The target is a glutaredoxin family protein.

Target sequence: MHENLEFVNEEGEKNPCDIQVYALSTCGFCKRGLEFLRKNNLTFRYIYVDLQKPDSRMKIKRDLREKFEERLGFPFVVIDGGDKVLVGYVEEKWKEAFLDA

Starting minibinder sequence: KSLREIYRIIERKIQILERMKRMVDREVEAGRGDPERLQEIYNELEGMVFKLEIMLDKIKKAMQ

This is the structural model for those sequences.
């Protein structure tokens, strides 16, 4: 979907699923979500949407709203290429998605 | 000129909304309020920013 964008890759010891995070660089909730992934040694990739060129920023936001039947919100997490989506950082939901056996 | 004025007014509205988002973040960092409700407010403000950004894009195309 956004294959030509420069995602930042972070490798951890765990890689249970493909984790792709759309964040805003000024968003405290996004910071908390990224810290959750790091603290739990998860492999993920992320991008700061607000730091992209204006046309790219608008395209990303439009694609997220239109492709997924979810309200646009940040952090916006796409799991396994879209099989599941998390909107916003809710610790219990993130634990269930990434840590529960 | 009138389109340029509307464009500038919308830019100012976006700046105000961005400031409100930062205020919500500060409340969360201070441990005040319910973080889940504050996140909902934050993302509602972001939704408003996005709607205004769409309007800016339309105005920009109308001026070309």
């Amino acid at each position: 979907m956004h294959e030509n964008l420069e995602f930042v890759n972070e490798e951890g010891e765990k890689n249970p699923c493909d984790i792709q995070v759309y964040a805003l660089s000024t968003c405290g909730f996004c910071k908390r979500g990224l810290e959750f992934l790091r603290k739990n040694n998860l492999t993920f990739r992320y991008i700061y949407v607000d730091l992209q060129k204006p046309d790219s920023r608008m395209k990303i936001k439009r694609d997220l709203r239109e492709k997924f039947e979810e309200r646009l919100g940040f952090p916006f997490v796409v799991i396994d290429g879209g099989d599941k989506v998390l909107v916003g950082y809710v610790e219990e939901k993130w634990k269930e998605a990434f840590l529960d056996a | 000129k009138s389109l340029r004025e509307i464009y500038r007014i919308i830019e100012r509205k976006i700046q105000i909304l961005e400031r409100m988002k930062r205020m919500v973040d500060r409340e969360v960092e201070a441990g005040r309020g319910d973080p889940e409700r504050l996140q909902e407010i934050y993302n509602e403000l972001e939704g408003m920013v996005f709607k205004l950004e769409i309007m800016l894009d339309k105005i920009k195309k109308a001026m070309q």

All structures and effects described here are computed predictions, plausible but untested by experiment.

The first design applies D25Y/L38W/Y42L to the starting binder, and its predicted affinity is lower. On binder helix 1, D25 hydrogen-bonds to the backbone of target G28, whereas tyrosine rests against target T26 and C27. On helix 2, L42 keeps the contact of Y42 with target F29 but loses C27, and W38 only grazes F29, as leucine does. The individual effects cannot be separated, and the starting binder remains the baseline.

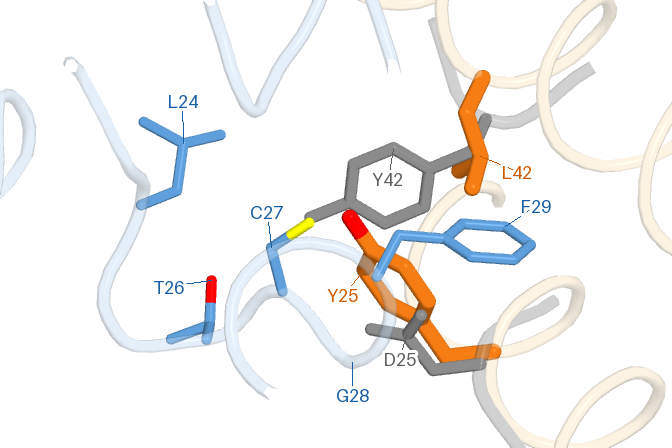
Binder changes D25Y/Y42L near target T26, C27, G28 and F29, with old side chains in gray, new ones in orange and target residues in blue. Dashes in these pictures mark polar contacts in a single prediction; the description keeps to bonds found in a majority of the models.

K58R leaves predicted affinity essentially unchanged and is not retained. Neither lysine nor arginine at this helix 2 position makes lasting contact with the target.

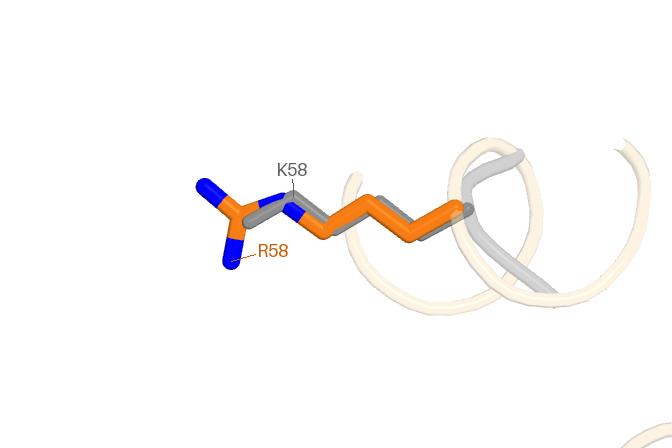
Binder change K58R, with no target residue near enough to show.

Y42M/F50Q/E53Y is expected to reduce affinity greatly and is discarded. In the baseline, these helix 2 residues span much of the interface: Y42 meets target C27 and F29, F50 lies among target M58, K61, R62, R65 and L72, and E53 forms salt bridges with target R57 and K61. The altered binder cannot be placed reliably on the target, so lost aromatic packing and charge pairing are only inferred causes.

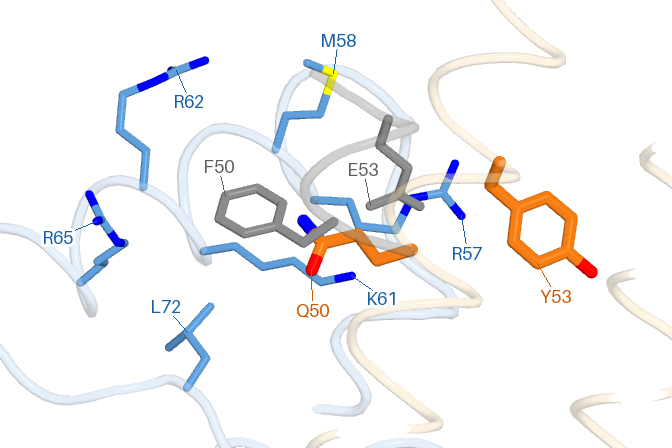
Binder changes F50Q/E53Y beside target R57, M58, K61, R62, R65 and L72.

With Y42F/F50H, predicted affinity is lower, and the baseline stands. Binder F42 keeps target C27 but trades F29 for L24. Binder H50 still touches target K61 and L72 and hydrogen-bonds to R65, but gives up M58 and R62. A smaller, more polar ring may cover this patch less well, although the change at 42 could also contribute.

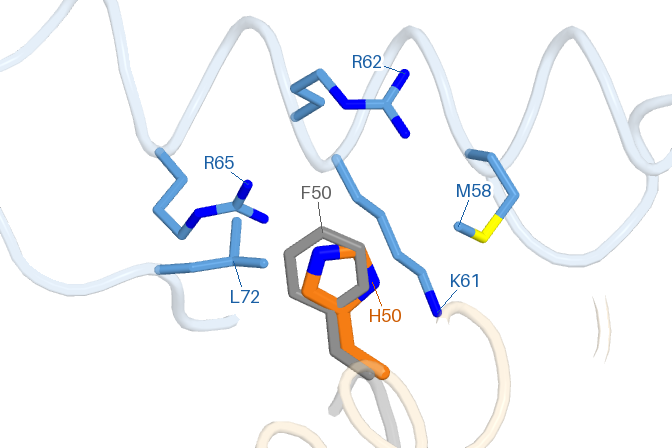
Binder change F50H among target M58, K61, R62, R65 and L72.

N43W/F50E gives a much lower predicted affinity and is set aside. On helix 2, W43 preserves the hydrogen bond of N43 to the backbone of target F74 and extends its packing to target F74, V87 and G88. Binder E50 exchanges the broad packing of phenylalanine for salt bridges with target K61 and R65, while binder E53 loses target M58 and K61. The new charge pairs may not repay the lost nonpolar burial, though a cost from the tryptophan cannot be excluded.

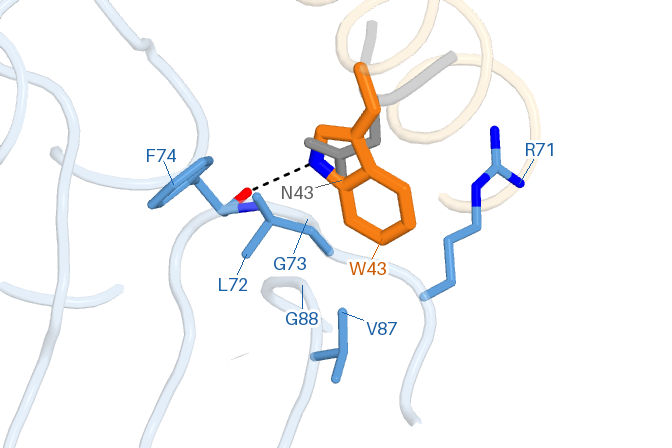
Binder change N43W near target G73, F74, V87 and G88.

E53W alone is expected to reduce affinity sharply, so glutamate stays. Its salt bridges with target R57 and K61 and its packing against M58 give way to a glancing contact with R57. Binder F50 also loses target M58 and L72, suggesting that tryptophan both removes a complementary charge and unsettles its neighbor.

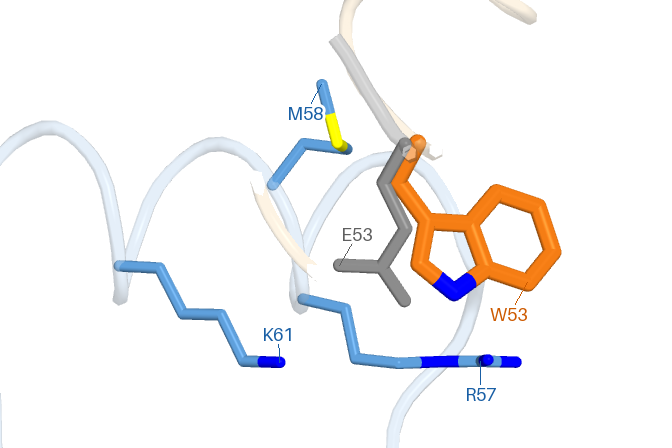
Binder change E53W beside target R57, M58 and K61.

For K13N, predicted affinity is about the same, and the baseline is kept. This helix 1 position has no persistent target contact with either side chain.

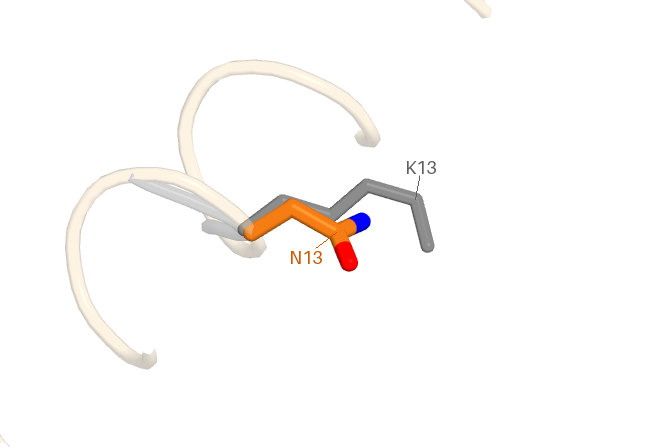
Binder change K13N, with no target residue in drawing range.

V28F/I54V is expected to enhance affinity and becomes the new baseline. On helix 1, F28 retains the contacts of valine with target F29 and R32 and adds G28, while binder V24 and L38 now close against target F29. Position 54, on helix 2, only skims the target before and after. Fuller enclosure of the target F29 ring is the likelier explanation, but neither change is tested alone.

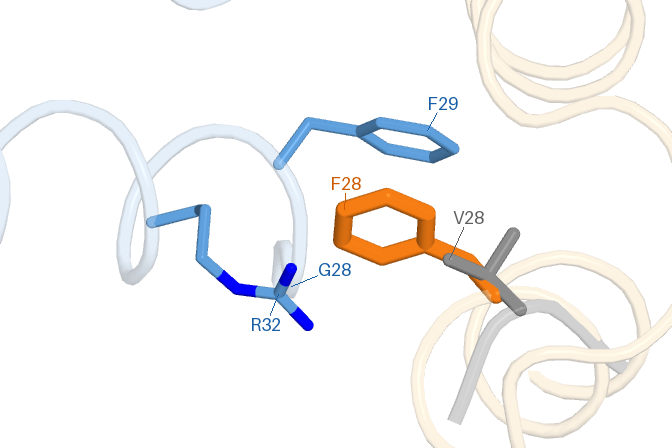
Binder change V28F against target G28, F29 and R32.

When D25Y is made by itself on this baseline, predicted affinity is much lower, and the change is dropped. Aspartate touches target C27 and hydrogen-bonds to the G28 backbone; tyrosine instead lies across target G28, F29 and R32 and hydrogen-bonds to R32. Binder F28 loses target G28, and binder V24 and L38 lose target F29, so the large ring appears to compete with the surrounding packing.

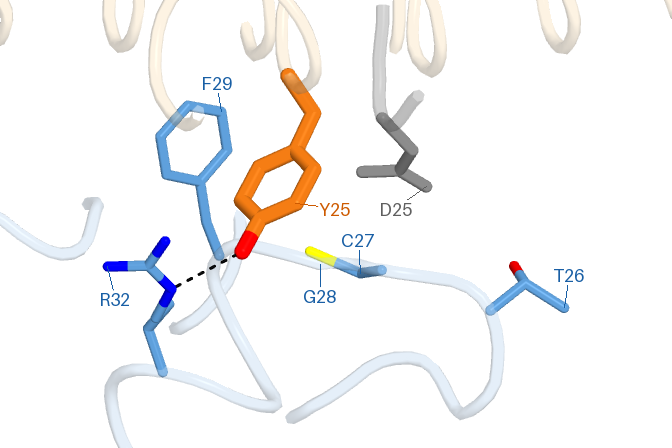
Binder change D25Y near target C27, G28, F29 and R32.

D25N/F28P/Q39I is expected to reduce affinity substantially and is not adopted. Binder N25 keeps the contacts of aspartate and adds a hydrogen bond to the backbone of target T26. Binder P28 holds target F29 but loses G28 and R32, and proline may distort helix 1. On helix 2, I39 also holds target F29, but loses G88 and cannot reproduce the hydrogen bonds of glutamine to the backbones of target F74 and Y89. The changes at 28 and 39 thus seem the more probable causes.

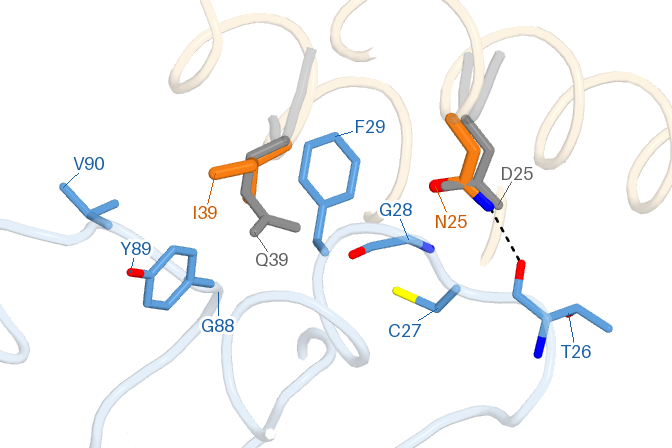
Binder changes D25N/Q39I with target T26, C27, G28, F29, G88 and Y89.

After E46R, predicted affinity is far lower, and the baseline is unchanged. E46, on binder helix 2, forms a salt bridge with target K61 and rests against target F74. The arginine design has no dependable modelled placement, but a positive charge here would plausibly be repelled by K61.

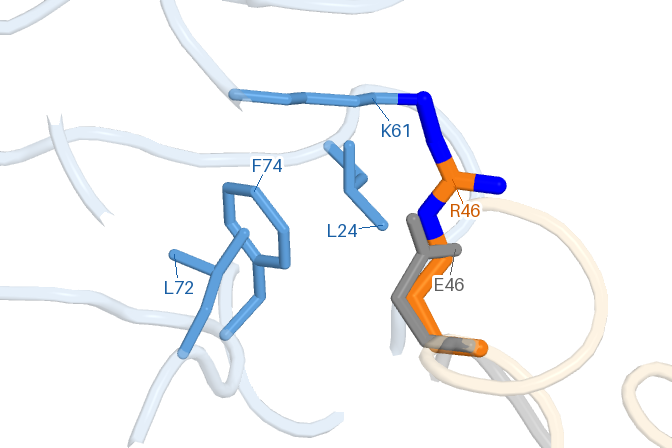
Binder change E46R near target L24, K61, L72 and F74.

L38F is expected to reduce affinity, so leucine is retained. Binder L38 sits against target F29, whereas phenylalanine merely brushes it, and binder V24 loses F29 as well. Gains elsewhere, including a salt bridge from binder E53 to target R57, apparently do not compensate for the poorer fit.

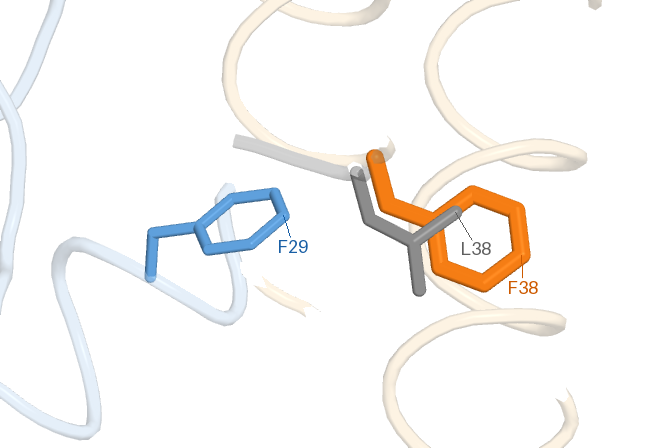
Binder change L38F beside target F29.

The E29D/F50I design has a much lower predicted affinity and is discarded. On helix 1, E29 lightly touches target G28 and R32, while D29 has no stable contact. Binder I50 keeps target K61, R65 and L72 but loses M58 and R62. A branched aliphatic side chain probably spans this patch less well than a phenyl ring, although its effect is not isolated.

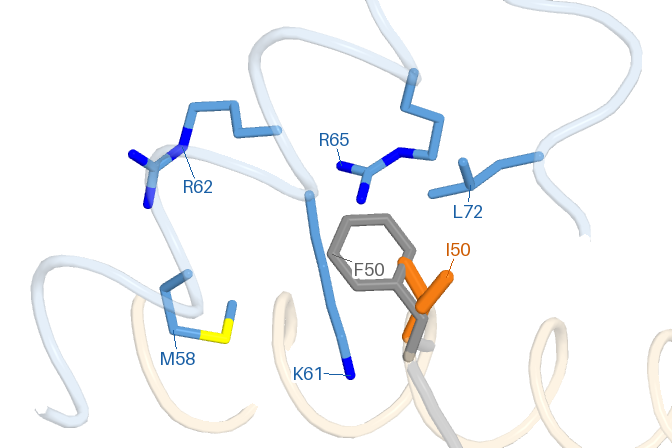
Binder change F50I among target M58, K61, R62, R65 and L72.

With I6Q, predicted affinity is higher, and the change joins the baseline. Neither residue at this helix 1 position steadily engages the target, and the only new feature is the approach of binder D57 to the like-charged target D55. The contacts do not explain the gain.

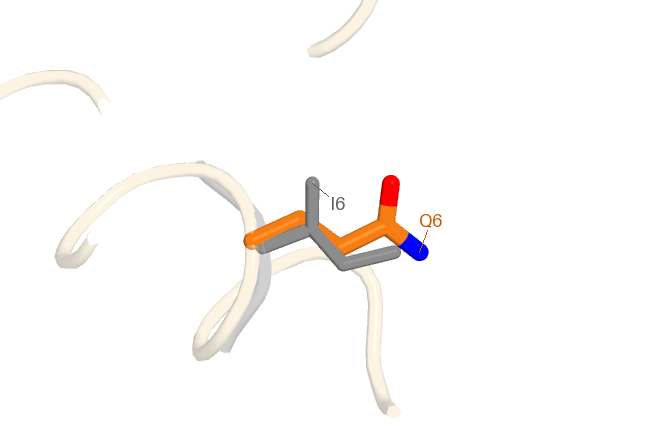
Binder change I6Q, with no target residue close enough to appear.

R22A/D25S/E27D is expected to enhance affinity, and all three helix 1 changes are carried forward. Binder S25 keeps the hydrogen bond to the backbone of target G28 while giving up C27, and binder E29 now settles against G28. A22 removes a faint contact with target T26, and binder position 27 remains without a lasting partner. A compact hydrogen-bonding residue may let the helix seat better, but the gain belongs to the set as a whole.

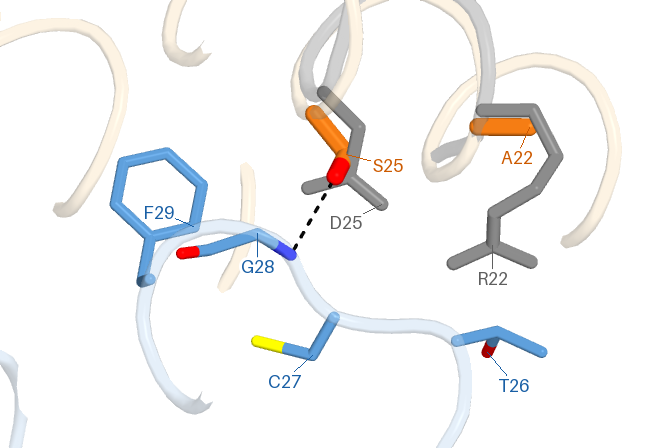
Binder changes R22A/D25S near target T26, C27, G28 and F29.

For F28D/Y42I, predicted affinity is much lower, and neither change is kept. Binder D28 forms a salt bridge with target R32 but loses G28, and binder I42 loses target C27; both still touch target F29. Binder S25 and E29 also lose target G28, and binder V24 loses F29. The new charge pair seems a poor substitute for aromatic packing.

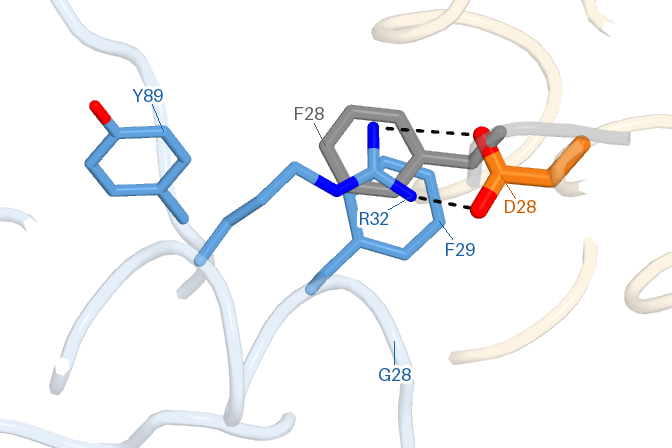
Binder change F28D beside target G28, F29, R32 and Y89.

The best design overall carries I6Q/R22A/D25S/E27D/V28F/I54V, and its predicted affinity is much higher than that of the starting binder.

Final sequence: KSLREQYRIIERKIQILERMKAMVSRDFEAGRGDPERLQEIYNELEGMVFKLEVMLDKIKKAMQ

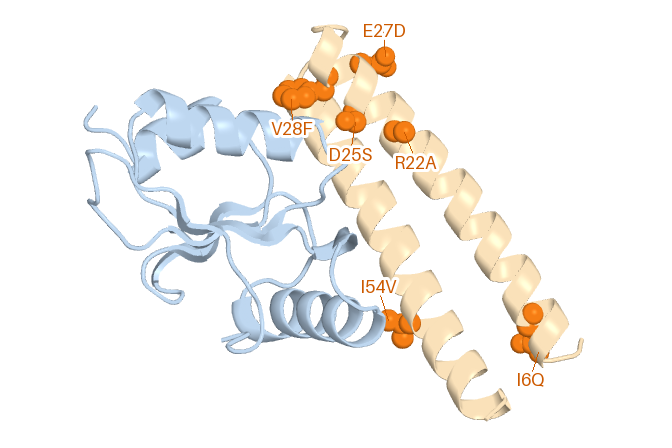
The final complex, with the target in pale blue, the binder in pale orange and side chains that differ from the start as orange spheres.

The predictions favor a binder that surrounds target F29 with well-fitted nonpolar and aromatic side chains, here V24, F28, L38 and Y42. They also favor hydrogen bonds to the target backbone: from a small polar residue at binder 25 to G28, from binder Q39 to F74 and Y89, and from binder N43 to F74. Along the target's basic helix, the preferred arrangement is phenylalanine at binder 50, lying against target M58, K61, R62, R65 and nearby L72, with acidic residues around it. Binder E46 and E53 pair with target K61, and binder D57 with target R62.

Single changes argue against tyrosine at binder 25, phenylalanine at 38, arginine at 46 and tryptophan at 53. Combined changes argue, less directly, against proline or aspartate at 28, isoleucine at 39, tryptophan at 43, and replacement of Y42 or F50. In particular, the designs that trade an interface aromatic ring for charge pairing have much lower predicted affinity.